# Mutations in a nanobody directed at human IMP3

The target is human U3 small nucleolar ribonucleoprotein protein IMP3: MVRKLKFHEQKLLKQVDFLNWEVTDHNLHELRVLRRYRLQRREDYTRYNQLSRAVRELARRLRDLPERDQFRVRASAALLDKLYALGLVPTRGSLELCDFVTASSFCRRRLPTVLLKLRMAQHLQAAVAFVEQGHVRVGPDVVTDPAFLVTRSMEDFVTWVDSSKIKRHVLEYNEERDDFDLEA

The starting binder is a nanobody (VHH): QWQLVESGGGLVQAGGSLRLSCTASGFTIDDKSMAWYRQTAGNEREWVAFIESDGDADYAKSVKGRFTISRDNAKNTVYLQMNSLKPEDTAVYYCATESYSSGDYLEIHWGQGTPVTVSS

Co-folded model of the target and the binder:
């Protein structure tokens, strides 16, 4: 027997959600992260924050187990492998690395931030624009979502789209442009 | 060069209190998460407390309710207030922080440690 929420109860729920949002407006750290990394959506920060806390809690619970415990060894390896593959930790060597995984760690793996790391853009605002305008691909696919998280293995395959204005400008500058390429 | 220097350790009677300090030099702690660990001879380092840059704190079960981590960004210092000390709290206490080096990968920087002895 499922009780339906009345209209004023549904409205109250929305007001509670909005009020919680206004309280979070006093969180200067969240606003700094959103601005620093040019996050377009607040829910991305919330999700990264939740994931980072889960990672830290799991690592701490694993360390509460004896060092030679088979479950600890297996679960630690699985956790560190996932974090290493995402680029959140530099090695798979120690659970202590997990203690410092934060929302900012995830933000550093966003495609525009990786473009800065690779020196493909001078500042983050330009990197976001390049991604949104379709100038960047990861492997065979053009990626236009600035929230795309680049794994460690993908990082080597972040390149410019071949038909980009930058490639065409270089060909014209060398005065050996292929008229066939220009007509395509 | 980056340094973390712990101080405030020593000998104290069970039930007593100590306040540890960790002062950073060569960098500011404003944007950094900070942590306290402790270690006894022959054992792996044990996490004690963690504080985010916004002041949000978390504690190991063995010290929750007795220890308080805090930060003073103006003094570039992190504190660990240890109350109701037990002989089991005897260890060398280390301060730690995170950094991102060349290549933009997480590293942990450690202090030199400060010994704490709790006598019964």
């Amino acid at each position: 027997m499922v009780r339906k929420l009345k209209f004023h109860e549904q409205k109250l729920l929305k007001q509670v959600d909005f009020l919680n949002w206004e309280v979070t407006d006093h969180n200067l750290h969240e606003l700094r992260v959103l601005r620093r990394y040019r996050l377009q959506r607040r829910e991305d920060y919330t999700r990264y924050n939740q994931l980072s806390r889960a990672v830290r809690e799991l690592a701490r619970r694993l360390r509460d187990l004896p060092e030679r415990d088979q479950f600890r060894v297996r679960a630690s390896a699985a956790l560190l492998d996932k974090l290493y593959a995402l680029g959140l930790v530099p090695t798979r060597g120690s659970l202590e690395l997990c203690d410092f995984v934060t929302a900012s760690s995830f933000c550093r793996r966003r495609l525009p931030t990786v473009l800065l790391k690779l020196r493909m853009a001078q500042h983050l605002q330009a990197a976001v624009a390049f991604v949104e305008q379709g100038h960047v691909r990861v492997g065979p696919d053009v990626v236009t979502d600035p929230a795309f998280l680049v794994t460690r293995s993908m990082e080597d395959f972040v390149t410019w789209v071949d038909s980009s204005k930058i490639k065409r400008h270089v060909l014209e500058y060398n005065e050996e442009r292929d008229d066939f390429d220009l007509e395509a | 060069q980056w340094q973390l220097v712990e101080s405030g350790g020593g000998l104290v009677q069970a039930g007593g209190s100590l306040r540890l300090s960790c002062t950073a030099s060569g960098f500011t702690i404003d944007d950094k998460s900070m942590a306290w660990y402790r270690q006894t001879a022959g054992n792996e380092r044990e996490w004690v407390a963690f504080i985010e840059s916004d002041g949000d704190a978390d504690y190991a079960k063995s010290v929750k309710g007795r220890f308080t981590i805090s930060r003073d960004n103006a003094k570039n210092t992190v504190y660990l207030q240890m109350n109701s000390l037990k002989p089991e709290d005897t260890a060398v206490y280390y301060c730690a922080t995170e950094s991102y080096s060349s290549g933009d990968y997480l590293e942990i920087h450690w202090g030199q440690g400060t010994p704490v002895t709790v006598s019964s």

All structures and effects described here are predictions, and none rests on a measurement. Numbering is sequential along each chain and follows no antibody scheme.

The site is largely helical and rich in arginine. Binder A35, Y37, F50, E98, L106 and I108 gather around target F100. Acidic CDR2 residues pair with target R53, R56 and R60, CDR1 reaches target R36, and CDR3 extends to target R108 and K117. The framework also meets target R72, E96 and D99. Below, residues belong to the binder unless assigned to the target, and the parent is the best design so far.

## S33N

Scoring S33N suggests poorer binding, and the parent is kept. In CDR1, both serine and asparagine only graze target F100 and T102, so the local contacts do not explain the decline. Among the changes farther away, R45 loses its salt bridge to target E96, which may contribute.

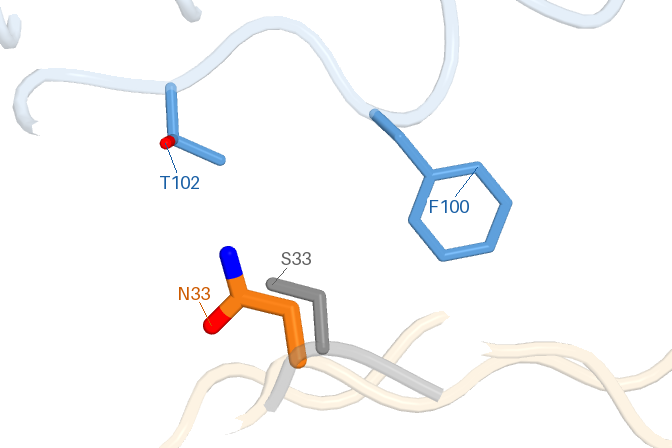
S33N beside target F100 and T102, with the old side chain gray, the new one orange and target residues blue. Each close-up shows one of several predicted models, with close polar atoms joined by dashes; the discussion ignores those that don't recur across predictions.

## D31E/A35M/E98D

The D31E/A35M/E98D candidate is predicted to bind far less tightly than the parent and is dropped. In the parent, D31 pairs with target R36, while A35 and E98 lie against target F100. The candidate cannot be placed reliably on the target. Methionine may crowd a space suited to alanine, but the three effects are not separated.

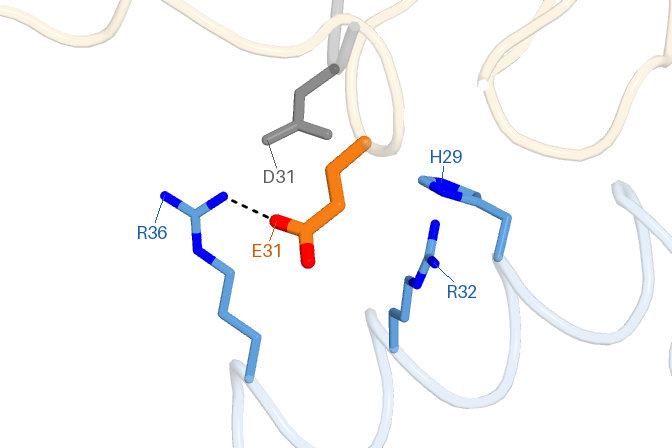
D31E with target H29, R32 and R36.

## S33N/E98N

Together, S33N/E98N sharply lower predicted affinity, so the parent stands. N33 now rests against target T102, and N98 in CDR3 retains the contact with target F100, but F50 and L106 lose theirs. The decline exceeds that of S33N alone, suggesting that replacing the acid at 98 with a shorter, neutral amide adds harm in this background.

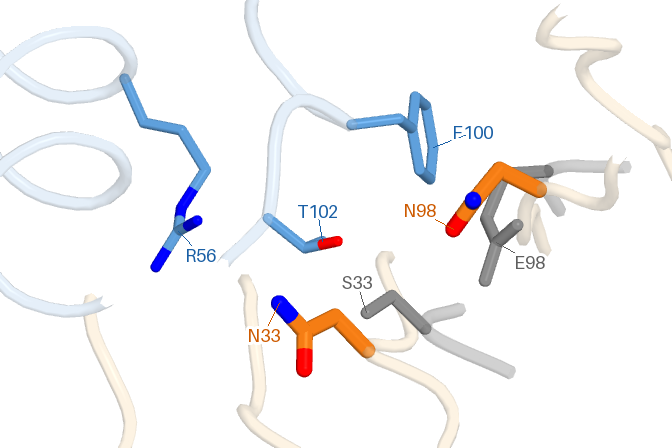
S33N/E98N with target R56, F100 and T102.

## D56Y

In the D56Y candidate, modelled recognition of the target is essentially intact, and the parent is retained. This CDR2 position exchanges a salt bridge with target R53 for packing against the same arginine. Aromatic rings can lie favorably along arginine side chains, which may offset the lost charge pair.

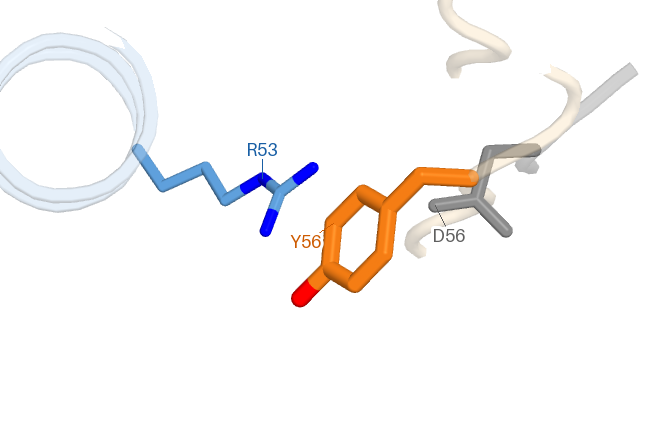
D56Y with target R53.

## A96Y/E98I

Introduced into the parent, A96Y/E98I severely impairs predicted binding and is discarded. Both CDR3 positions originally adjoin target F100, A96 loosely and E98 more closely. No dependable bound arrangement emerges for the candidate. Added bulk near the phenylalanine and loss of the acid are both plausible causes.

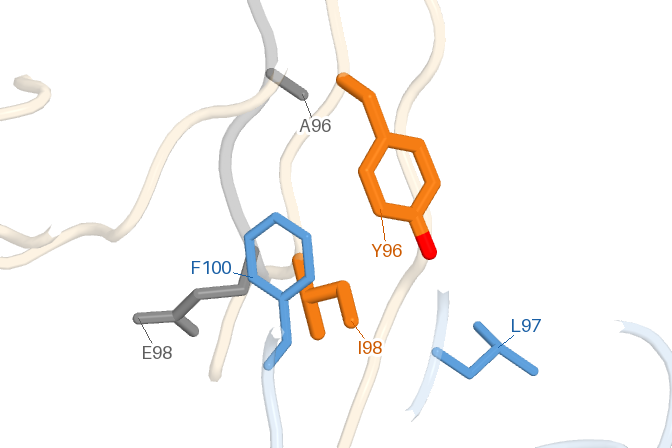
A96Y/E98I with target L97 and F100.

## S53P

Evaluation of S53P predicts better binding, and this candidate becomes the parent. Serine in CDR2 hydrogen-bonds to target H29, whereas proline sits against that histidine. The ring offers a nonpolar surface and restricts the backbone, so it may hold the loop in a shape that suits the site.

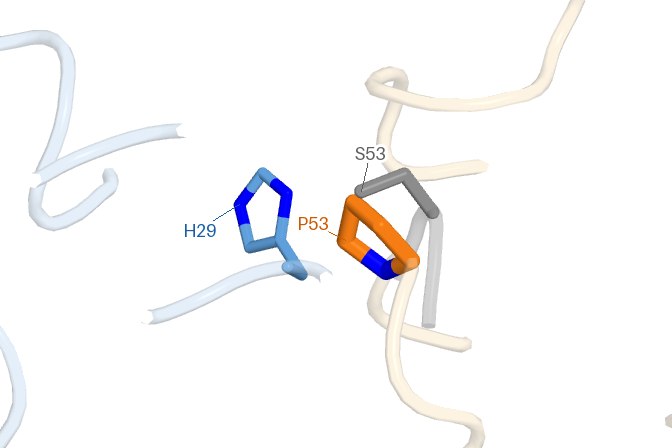
S53P with target H29.

## D58E

The D58E candidate is expected to bind about as tightly as the parent and is not adopted. Aspartate in CDR2 pairs with target R60, and the longer glutamate reaches target R53 and R56 as well. Losses elsewhere may cancel the benefit: Y37 no longer packs against target F100, nor F50 against target R60.

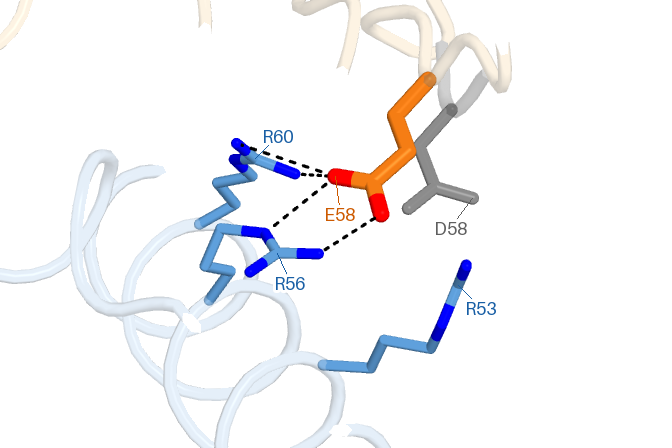
D58E with target R53, R56 and R60.

## D58E/E98D

The combination D58E/E98D slightly raises computed affinity, and both mutations are carried forward. E58 again bridges target R53, R56 and R60, while D98 preserves the contact with target F100. At target R108, Y100 gains a hydrogen bond and D104 loses a salt bridge. Since D58E alone is neutral, the small gain probably reflects the shorter acid at 98, alone or in concert with E58.

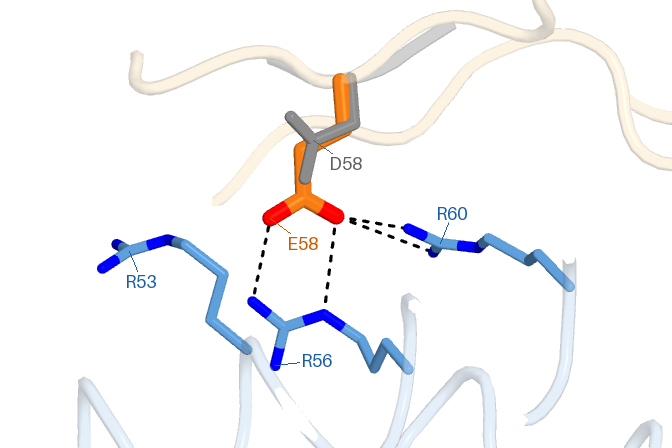
The D58E mutation of this pair, with target R53, R56 and R60.

## D56R/Y100S

With D56R/Y100S, predicted recognition is poorer, and the parent remains. R56 puts a positive charge beside target R53, where aspartate supplies a salt bridge. In CDR3, S100 gives up the tyrosine's hydrogen bonds to target S105 and R108 and scarcely reaches the latter. Repulsion, lost contact or both could account for the result.

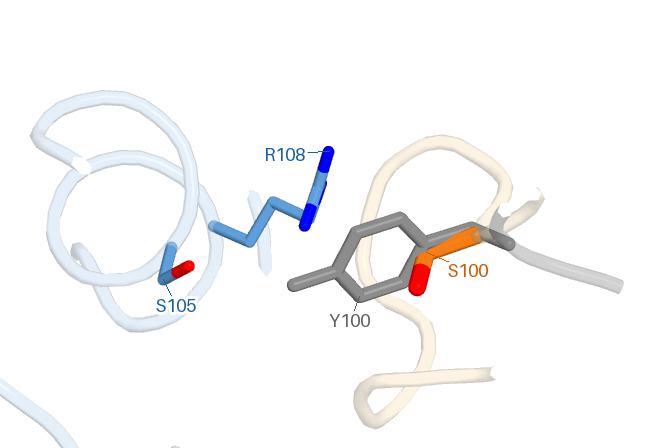
Y100S with target S105 and R108.

## D31L/E52Q/T97L

Placed in the parent, D31L/E52Q/T97L greatly weakens modelled binding and is rejected. It removes the charges that pair D31 with target R36 and E52 with target R53 and R56, and enlarges a residue at the edge of target F100. The candidate's placement is uncertain, so reduced attraction to the arginines is only a possible explanation.

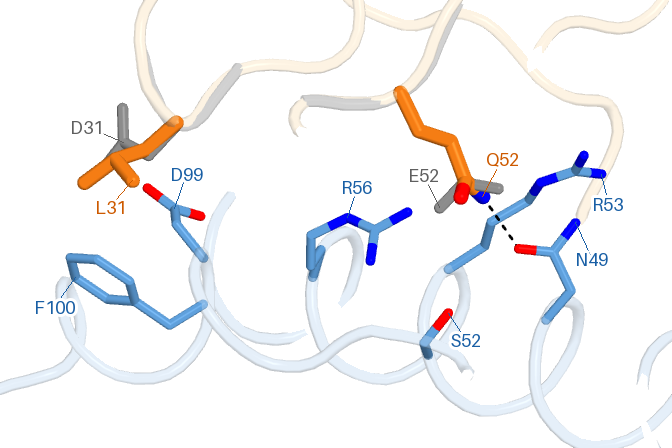
E52Q and D31L, with the old binder overlaid on the new pose and target residues including R53, R56 and F100.

## K32Y/P53S/L106P

Scoring K32Y/P53S/L106P suggests much poorer binding, and none of the three is kept. Position 32 makes no persistent target contact in either form. P53S restores the hydrogen bond to target H29 but undoes a favorable mutation. L106 lies against target P90, whereas P106 only brushes target L88 and P90. Proline may also distort CDR3, although its share of the loss is not isolated.

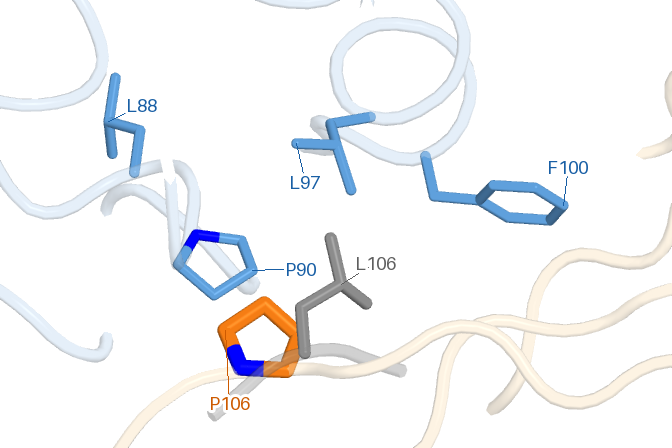
L106P with target L88, P90, L97 and F100.

## M34F/S102D/Y105E

The M34F/S102D/Y105E candidate is predicted to bind more tightly than the parent and replaces it. Y105 in CDR3 only skims target P90, while E105 packs there and forms a salt bridge with target R152. D104 also regains its pairing with target R108. F34 makes marginal contact with target F100, and position 102 remains without a stable partner. The new charge pairs offer an explanation, but no single mutation can be credited.

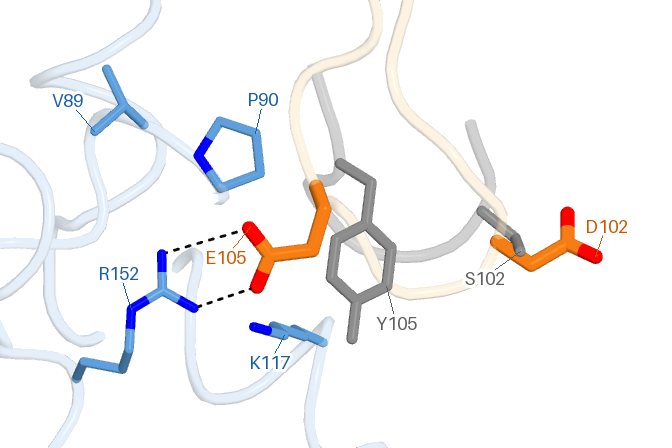
Y105E and S102D with target V89, P90, K117 and R152.

## P53A/D104G/E105Y

The effect of P53A/D104G/E105Y is a slight fall in predicted affinity, leaving the parent in place. Alanine loses the proline's packing against target H29, and glycine loses the salt bridge to target R108. Y105 trades its predecessor's charge pair for hydrogen bonds to target K117, R152 and E155, and lies against target P90 and R152. These contacts may cushion the losses.

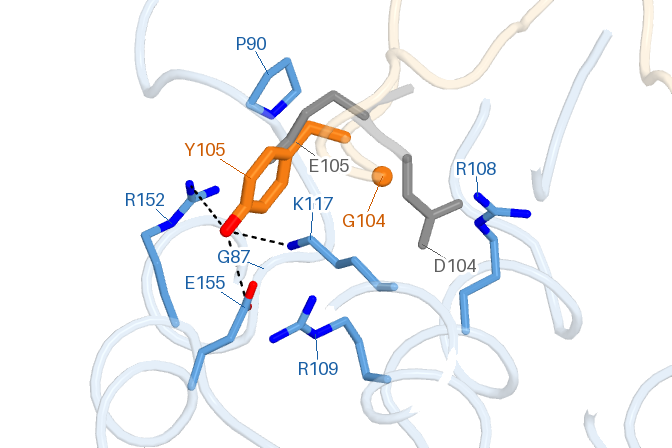
E105Y and D104G with target residues including P90, R108, K117, R152 and E155.

## E52Q/D98W/Y100Q

In the E52Q/D98W/Y100Q candidate, computed recognition is poorer, and the mutations are set aside. Q52 loses the salt bridges to target R53 and R56. W98 contacts target F100 and T102, while Q100 engages target R108 but lacks the hydrogen bond to target S105. The binder shifts, separating A35 from target F100 and breaking framework salt bridges to target R72 and E96. Tryptophan's bulk may drive the shift, though the accompanying mutations prevent a firm assignment.

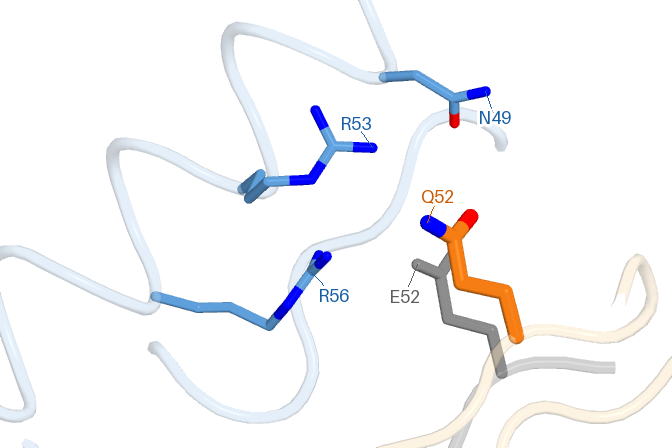
E52Q with target N49, R53 and R56.

## S53P/M34F/D58E/E98D/S102D/Y105E

The best design overall has this sequence: QWQLVESGGGLVQAGGSLRLSCTASGFTIDDKSFAWYRQTAGNEREWVAFIEPDGDAEYAKSVKGRFTISRDNAKNTVYLQMNSLKPEDTAVYYCATDSYSDGDELEIHWGQGTPVTVSS

It carries these six mutations, ranks far above the start in predicted binding, and has a confidently modelled interface.

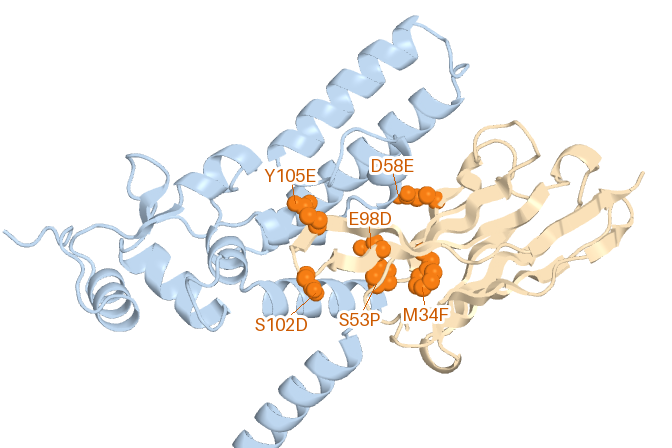
The whole final complex, with the target pale blue, the binder pale orange and side chains that differ from the start as orange spheres.

## What the predictions favor

The predictions favor acidic side chains facing the target's arginines: D31 at target R36, E52, D56 and E58 along target R53, R56 and R60, D104 at target R108, and E105 at target R152. Extra salt bridges do not guarantee a gain, as D58E shows, and tyrosine serves about as well as aspartate at 56.

Around target F100, the favored arrangement combines small A35 and A96, a short acid at 98, and hydrophobic L106 and I108. Proline at 53 suits target H29, and tyrosine at 100 spans target S105 and R108. Framework Y37, E44, R45, W47 and W110 also carry the interface, although none is varied here.

The predictions disfavor asparagine at 33. On evidence from combined mutations only, they also argue against bulky residues at 35, 96 or 98, loss of the acids at 31, 52 or 98, a positive charge at 56, smaller side chains at 100, and proline at 106.